# Designing a minibinder against an Amnibacterium tetratricopeptide repeat protein

Target sequence: MSIEPALLDALEACHADREQGRSPAEAGFDALLERWPGHPGALEAVAEAYDEAGDLDRAIDGYRAALAGLDGTALRRCFLKLGDALRRAGRFQEAVEALETGLDEFPGSRSLRTFLALALHEQGRSDAALGLVLEVLVDPMPSPDLELFRAAVRHRAQGLFTRDRAA

Starting binder sequence: MPKKKLSPATRRRVNRVLWALADVVDDPDATPEQRAAFREANREALGALYNADRYEGYSRADTVEDGILIILLLM

Modelled complex:
């Protein structure tokens, strides 16, 4: 999705005010959403401003609202930002759910698997977290000599996922 | 050890590098040369991400340290 130049200019102006110490509301981020109601890029950018200001609940609401209208790389990033914000807010089950939904859409994403592993670890599901990290580490090994190693690591990861489900 | 403050502009710049790093890691066509160029171009920001626990009020400290370590093993 292309963001129109007027929206980009407005965002830049709001960020300049933020750098002067203003809150996101004082910098005009809420008014920006009135000018572009429902715009997924605007929703996500405003959510990020609140995230950076430490208002995680407001950020999370904005990221969720943006998801319906985003696609491609922007959608994957929004799932990452949402999952990360939920984890930092201590909302670990919601973080796992958001990142799993992201992985349904982007099943090859190593970044979504990495952030999911972090959320699972925070929940105490360390076997599942370790399994995801092992999968991410071995995926880019194209050598035929490493096929059995790759298979062995995948088998171990599945065993860890099985233990996590049985716990 | 005393923590350092990051300005809002610097924190935003560092966070943008985190999300760009995620894109590089997720790009199946990224070559080792492109990954090395990304690391070199973003050395300062990646250094801040490595040492996020040294910065006061940086709300990403837990995610940044663990996530960066995992992602760097992929690079």
């Amino acid at each position: 999705m292309s963001i129109e130049p007027a929206l980009l200019d407005a965002l830049e102006a709001c960020h300049a005010d933020r750098e002067q110490g203003r809150s996101p509301a004082e910098a005009g981020f809420d008014a920006l959403l009135e000018r572009w109601p429902g715009h997924p890029g605007a929703l996500e950018a405003v959510a990020e401003a609140y995230d950076e200001a430490g208002d995680l609940d407001r950020a999370i609401d904005g990221y969720r609202a943006a998801l319906a209208g985003l696609d491609g790389t922007a959608l994957r990033r929004c799932f990452l930002k949402l999952g990360d914000a939920l984890r930092r807010a201590g909302r670990f089950q919601e973080a796992v759910e958001a990142l799993e939904t992201g992985l349904d859409e982007f099943p090859g994403s190593r970044s979504l698997r990495t952030f999911l592993a972090l959320a699972l670890h925070e929940q105490g599901r360390s076997d599942a977290a370790l399994g995801l990290v092992l999968e991410v580490l071995v995926d880019p090994m194209p050598s035929p000599d490493l096929e059995l190693f790759r298979a062995a690591v995948r088998h171990r990861a599945q065993g860890l996922f099985t233990r996590d489900r049985a716990a | 050890m005393p923590k350092k403050k990051l300005s809002p502009a610097t924190r935003r710049r560092v966070n943008r590098v985190l999300w760009a790093l995620a894109d590089v890691v997720d790009d199946p066509d990224a070559t080792p040369e492109q990954r090395a160029a990304f690391r070199e171009a973003n050395r300062e920001a990646l250094g801040a991400l490595y040492n996020a626990d040294r910065y006061e009020g940086y709300s990403r400290a837990d995610t940044v340290e663990d996530g960066i370590l995992i992602i760097l093993l992929l690079m």

All structures and binding effects here were computed, so they are informed guesses rather than measurements.

## Glu65Ala

Against the starting design, predicted binding favored the Glu65Ala variant, which became the parent sequence. Glu65, on the binder's third helix, had no steady partner, whereas alanine grazed the target's Thr114, Phe115 and Leu118. Removing a charge beside this largely nonpolar patch probably helped. The pose also shifted, bringing binder Ala61 against target Leu118 and switching binder Arg12's salt bridge from target Glu19 to Glu12.

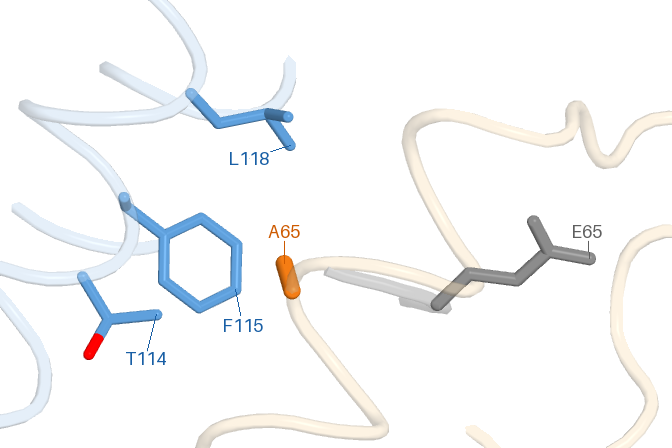
Glu65Ala near target Thr114, Phe115 and Leu118, with the old binder laid onto the new pose (old side chain gray, new orange, target residues blue). Only one of the repeated predictions is pictured each time, with dashes for its possible hydrogen bonds; the description keeps to bonds found in a majority of the models.

## Asp26Glu + Ala61Val

With Asp26Glu + Ala61Val, the binder was expected to bind worse, so the parent sequence stayed. Asp26, on the first helix, formed a salt bridge with target Arg76 and hydrogen bonds with Ser109, Ser111 and the backbone of Arg110 and Ser111. The longer glutamate kept the hydrogen bonds but lost the bridge, a plausible cost. Val61, on the third helix, retained target Leu118 and added Glu122.

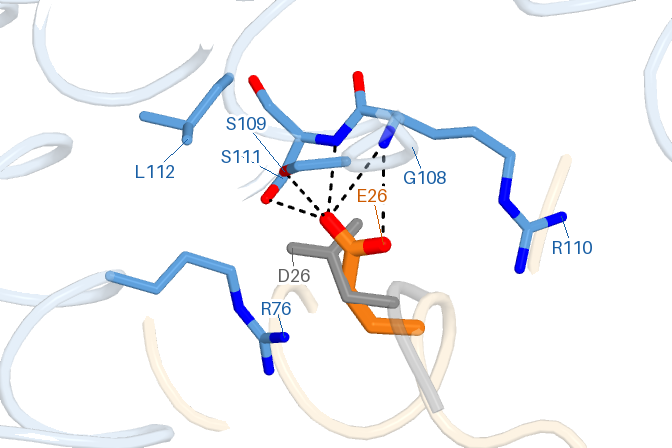
Asp26Glu beside target Arg76 and the stretch from Gly108 to Leu112.

## Arg11Leu + Ile68Arg

Arg11Leu + Ile68Arg severely undermined the modelled interaction and was dropped. Arg11, on the first helix, had rested against target Glu52, and Ile68, on the third, against Thr114 and Val133. The variant could not be placed reliably. Putting a charge into Ile68's nonpolar contact seemed the likelier problem, though either change could have contributed.

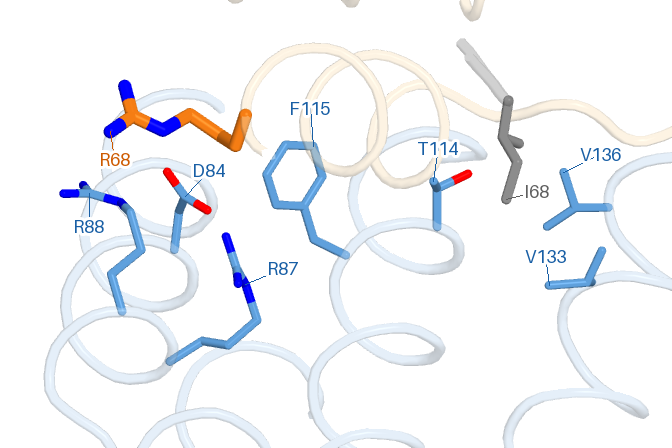
Ile68Arg laid onto the earlier pose, with target residues including Thr114 and Val133.

## Ala9Arg + Leu72Glu

The Ala9Arg + Leu72Glu variant looked like a far worse binder in the prediction and was discarded, with no dependable pose. Ala9, early in the first helix, had touched target Glu19, a reasonable neighbor for arginine. Suspicion fell more on the third helix, where a carboxylate replaced the leucine lying against target Val136.

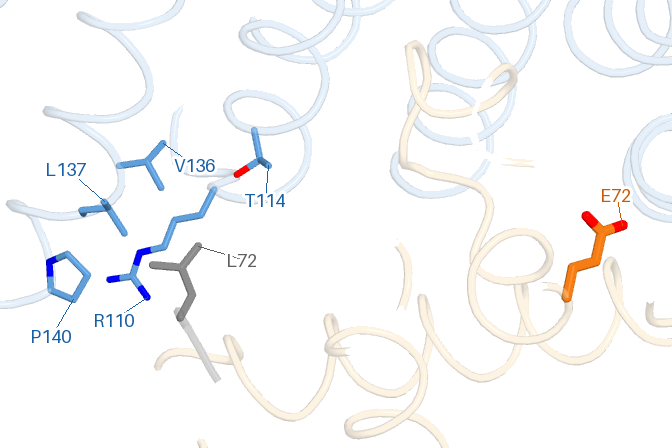
Leu72Glu laid onto the earlier pose, near target Arg110, Val136 and Leu137.

## Asp26Leu + Ala65Gly

Owing to Asp26Leu + Ala65Gly, the computed complex weakened sharply, and neither change was kept. Its geometry became uncertain. Leucine could not supply Asp26's salt bridge or side-chain hydrogen bonds, while glycine removed the methyl group facing target Phe115 and Leu118 and may have loosened the third helix.

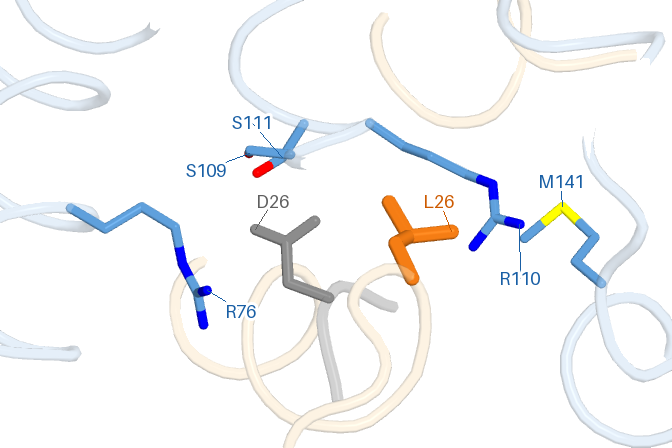
Asp26Leu with target residues including Arg76, Ser109, Arg110 and Ser111.

## Leu69Arg

Between Leu69Arg and the parent sequence, the parent had a large predicted advantage and was retained. Leu69, on the third helix, had nestled against target Ser111 and Thr114, but arginine found no lasting partner. Other contacts slipped too, including binder Trp19 with target Asp84 and binder Ala61 with target Leu118. This single change suggested that a long, charged side chain was a poor substitute for leucine's packing.

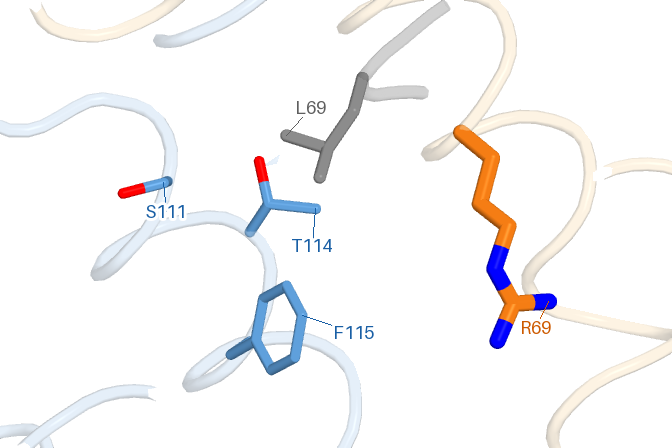
Leu69Arg beside target Ser111, Thr114 and Phe115.

## Asp26Asn + Ala61Met

Once Asp26Asn + Ala61Met was made, binding was predicted to be much worse, and the pair was rejected. No trustworthy pose emerged. Asparagine matched aspartate's size but lacked the charge that paired with target Arg76, which may have mattered. Methionine also added bulk where Ala61 had met target Leu118, so the cause stayed ambiguous.

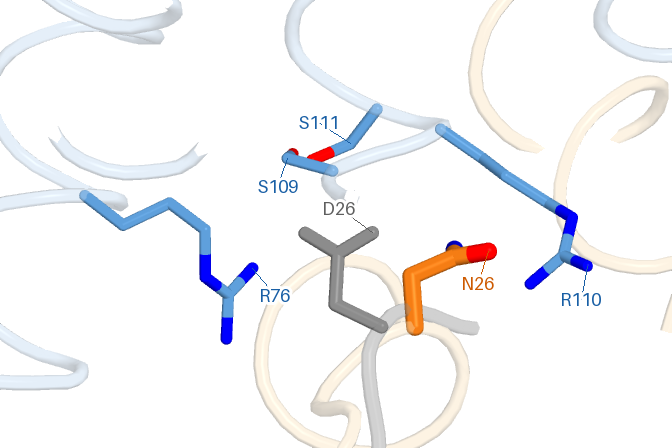
Asp26Asn facing target Arg76, Ser109, Arg110 and Ser111.

## Arg12Phe + Leu72Phe

The modelled interaction suffered badly from Arg12Phe + Leu72Phe, leaving the parent sequence in place. Binder Arg12, on the first helix, had bridged to target Glu12, hydrogen-bonded to His15 and leaned on Glu52. Phenylalanine could not reproduce those polar bonds, and the ring at position 72 may have fitted target Val136 less well than leucine. Without a reliable pose, neither explanation could be checked.

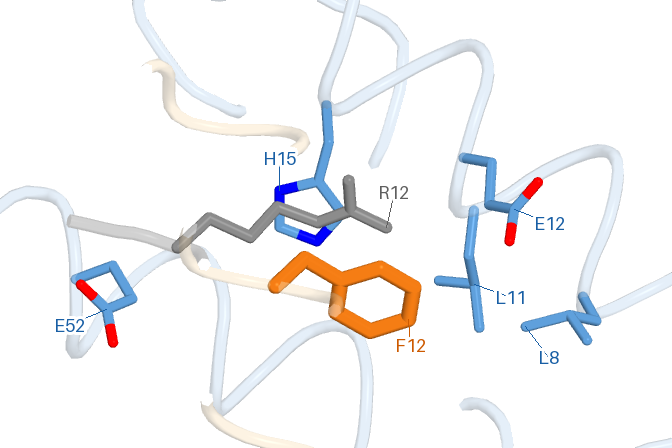
Arg12Phe among target residues including Glu12, His15 and Glu52.

## Asp26Glu + Asp62Glu

As modelled, Asp26Glu + Asp62Glu looked like a much poorer binder, lacked a convincing pose and was set aside. Asp62, on the third helix, had paired with target Arg87 while sitting near the like-charged Asp84. Both changes preserved charge but added length. Since Glu26 had still allowed a pose alongside Val61, the longer side chain at 62, or the combination, probably did the extra damage.

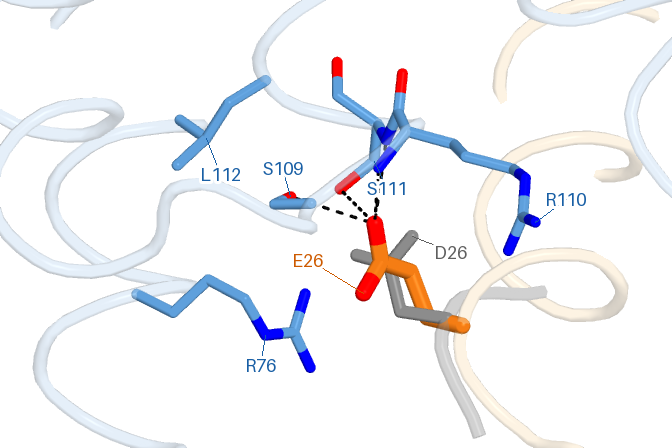
Asp26Glu near target Arg76 and Ser109 through Leu112.

## Trp19Phe + Ile71Phe + Met75Gln

The predicted complex strengthened with Trp19Phe + Ile71Phe + Met75Gln, and this became the parent sequence. On the first helix, Phe19 still lay against target Arg77, Leu80 and Lys81, but gave up tryptophan's hydrogen bond to Glu48 and its contacts with Asp84 and Phe115. On the third helix, Phe71 packed against target Leu137, which isoleucine had only brushed. The terminal Gln75 kept target Pro140 but lost Met141. Fuller nonpolar contact at 71 was a possible benefit, though no change was tested alone.

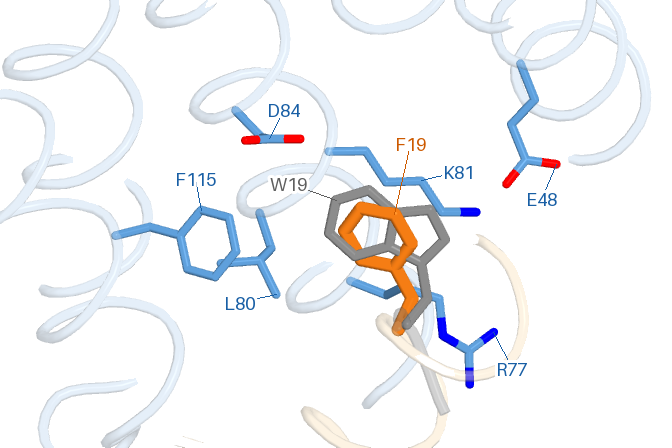
Trp19Phe with target Glu48, Arg77, Leu80, Lys81, Asp84 and Phe115.

## Val14Leu + Asn15Arg

Val14Leu + Asn15Arg had the advantage over the parent sequence in predicted binding and was carried forward. Both sat on the first helix, where position 14 had no steady target contact before or after. Asn15 had only skimmed target Glu52, whereas arginine formed salt bridges with Glu48 and Asp51. Reaching this acidic patch plausibly outweighed repulsion from nearby target Arg88.

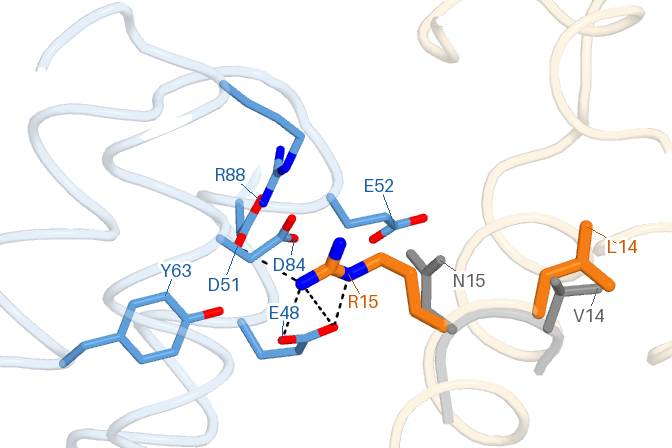
Asn15Arg and Val14Leu, with target residues including Glu48, Asp51, Glu52 and Arg88.

## Arg15Asn + Arg60Pro

With Arg15Asn + Arg60Pro, the binder was expected to hold the target less well, so both were dropped. Asparagine gave up the bridges to target Glu48 and Asp51 for a faint touch on Glu52, and binder Ala9 lost target Glu19. Position 60 had no stable partner either way, although proline could have disturbed the third helix.

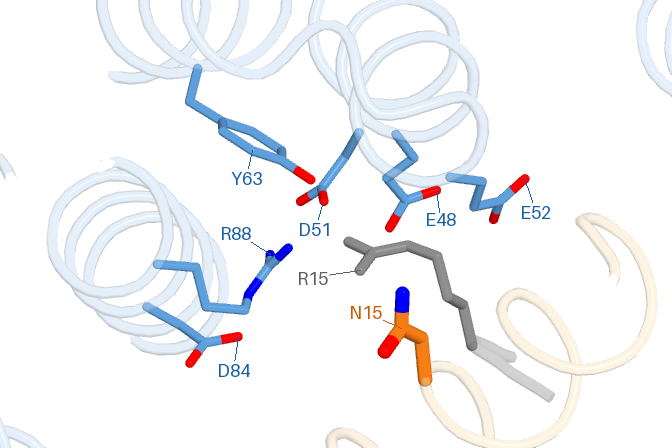
Arg15Asn beside target Glu48, Asp51 and Glu52.

## Ala9Lys + Arg15Asn

Ala9Lys + Arg15Asn undermined the predicted interaction, and the parent sequence stood. Lys9 touched target Glu19 as alanine had, and binder Pro8 gained a contact with target Arg18. Asn15 now hydrogen-bonded to target Glu52, but apparently that did not replace arginine's salt bridges. Both reversals at position 15 thus pointed to the value of its positive charge.

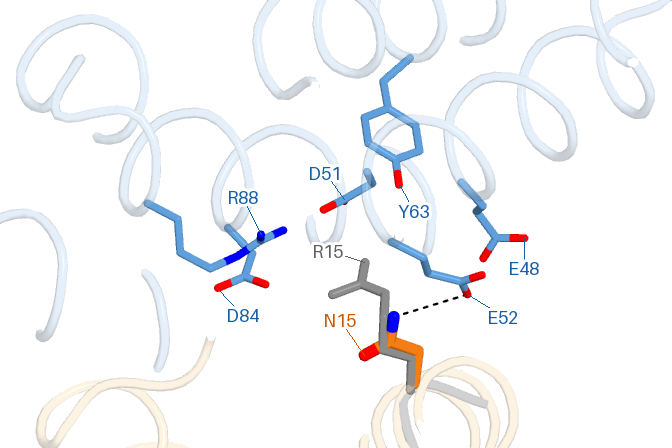
Arg15Asn with target Glu48, Asp51, Glu52, Tyr63, Asp84 and Arg88.

## Phe71Arg + Leu72Arg

The Phe71Arg + Leu72Arg variant was predicted to be a far weaker binder and was not kept. Phe71 had covered target Leu137, and Leu72 had met Arg110 and Val136. The new arginines put positive charge on a mostly greasy surface beside a target arginine, which could explain why no credible pose remained.

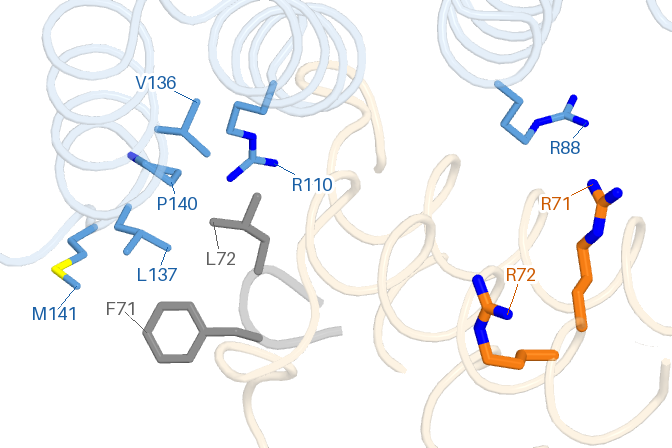
Phe71Arg and Leu72Arg laid onto the earlier pose, near target Arg110, Val136 and Leu137.

## Phe19Trp + Asp62Leu

Phe19Trp + Asp62Leu greatly weakened the computed complex, left its pose unresolved and was rejected. Tryptophan had fitted against target Arg77, Leu80 and Lys81 in earlier designs, so losing Asp62's salt bridge to target Arg87 was the stronger suspect. However, the larger ring might also have crowded the binder's newer Arg15.

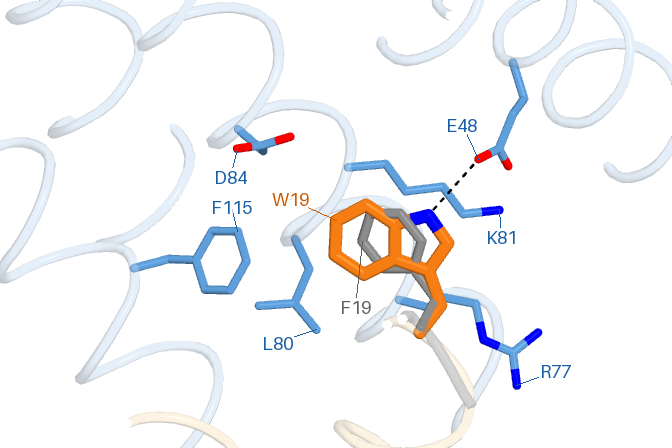
Phe19Trp among target residues including Arg77, Leu80 and Lys81.

## Arg12Asn + Ala61Trp

Against Arg12Asn + Ala61Trp, the parent sequence came out ahead in predicted binding and stayed. Asn12 kept target Glu52 but lost arginine's hydrogen bond and packing with His15. Trp61 settled against target Leu118 and His121, where alanine had made only glancing contacts with Arg87, Leu118 and Glu122. Binder Arg16 gained a bridge to target Glu52, but binder Arg15 lost its bridge to Glu48, and binder Ala9 and Arg11 lost their partners. The first helix's losses may have outweighed the gains.

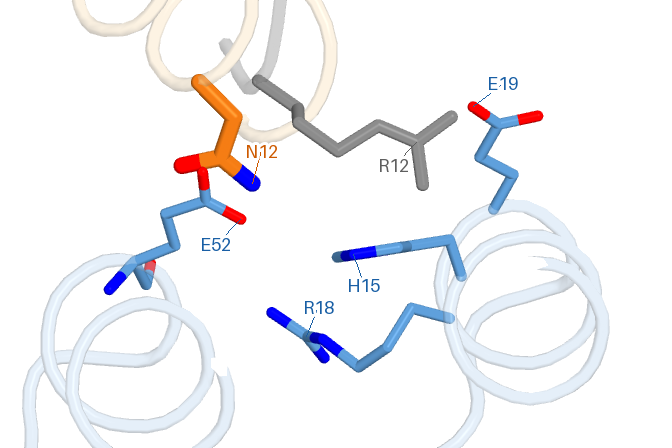
Arg12Asn near target His15, Arg18, Glu19 and Glu52.

## Ala22Tyr + Phe71Lys

Making Ala22Tyr + Phe71Lys was expected to impair binding severely, and the variant, which had no reliable placement, was discarded. Ala22, on the first helix, had lightly touched target Leu80 and Ser111, perhaps leaving too little room for tyrosine. Lysine at 71, like arginine before it, replaced the ring against target Leu137 with a charged side chain.

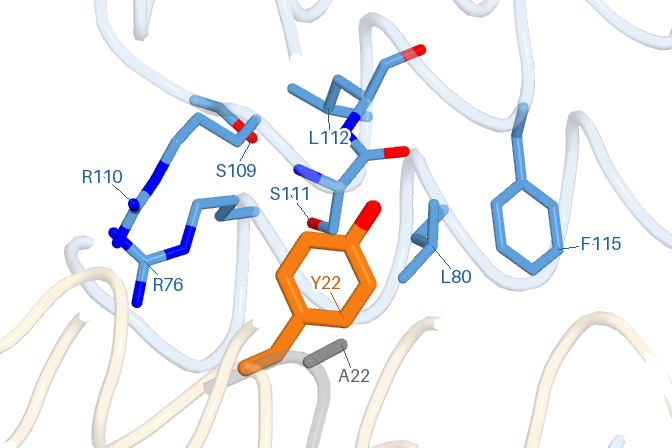
Ala22Tyr laid onto the earlier pose, with target residues including Leu80 and Ser111.

## Ala9Lys + Ala65Ile

Ala9Lys + Ala65Ile reinforced the modelled interaction, and both were kept. Lys9 again touched target Glu19 without forming a salt bridge. Ile65 retained alanine's contacts with target Phe115 and Leu118 and added Thr114. Binder Ala61 also settled against target Glu122, while binder Val25 left target Arg110. Better filling of the patch at 65 was the likelier benefit, though it was not isolated.

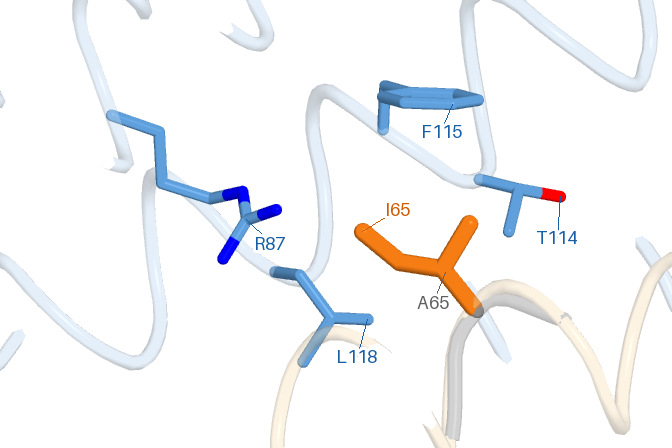
Ala65Ile with target Arg87, Thr114, Phe115 and Leu118.

## What this target wants from a binder

That last variant was the best overall, with a confidently modelled interface and far better predicted binding than the start. It carried Ala9Lys + Val14Leu + Asn15Arg + Trp19Phe + Glu65Ile + Ile71Phe + Met75Gln.

Final binder sequence: MPKKKLSPKTRRRLRRVLFALADVVDDPDATPEQRAAFREANREALGALYNADRYEGYSRADTVIDGILIFLLLQ

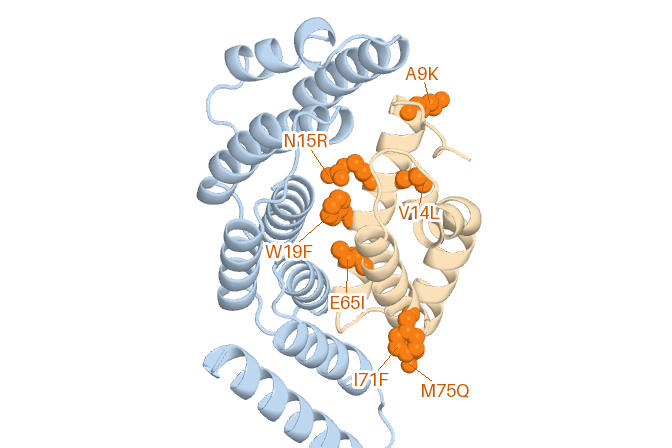
The final complex, with the target pale blue, the binder pale orange and side chains differing from the start as orange spheres.

On the binder's first helix, the predictions favored well-placed charges around an aromatic residue. Arg12 hydrogen-bonded to target His15, Arg15 bridged to target Glu48, Asp51 and Asp84, and Phe19 lay against target Arg77, Leu80 and Lys81. Binder Asp23, which was never varied, paired with target Arg76 and Arg77. Position 26 did best as aspartate, apparently having the right charge and length for target Arg76 and the Ser109 to Ser111 stretch.

On the third helix, they favored Asp62 opposite target Arg87, followed by hydrophobic side chains: Ile65, Ile68, Leu69, Phe71 and Leu72. These covered the target surface formed by Thr114, Phe115, Leu118, Val133, Val136 and Leu137.

Above all, the predictions argued against charges on that hydrophobic face, with single-change evidence at binder positions 65 and 69. Replacing binder Arg12, Arg15, Asp26 or Asp62, or enlarging Ala22 or Ala61, also accompanied weaker predicted binding, but always alongside another change, so those warnings were less certain.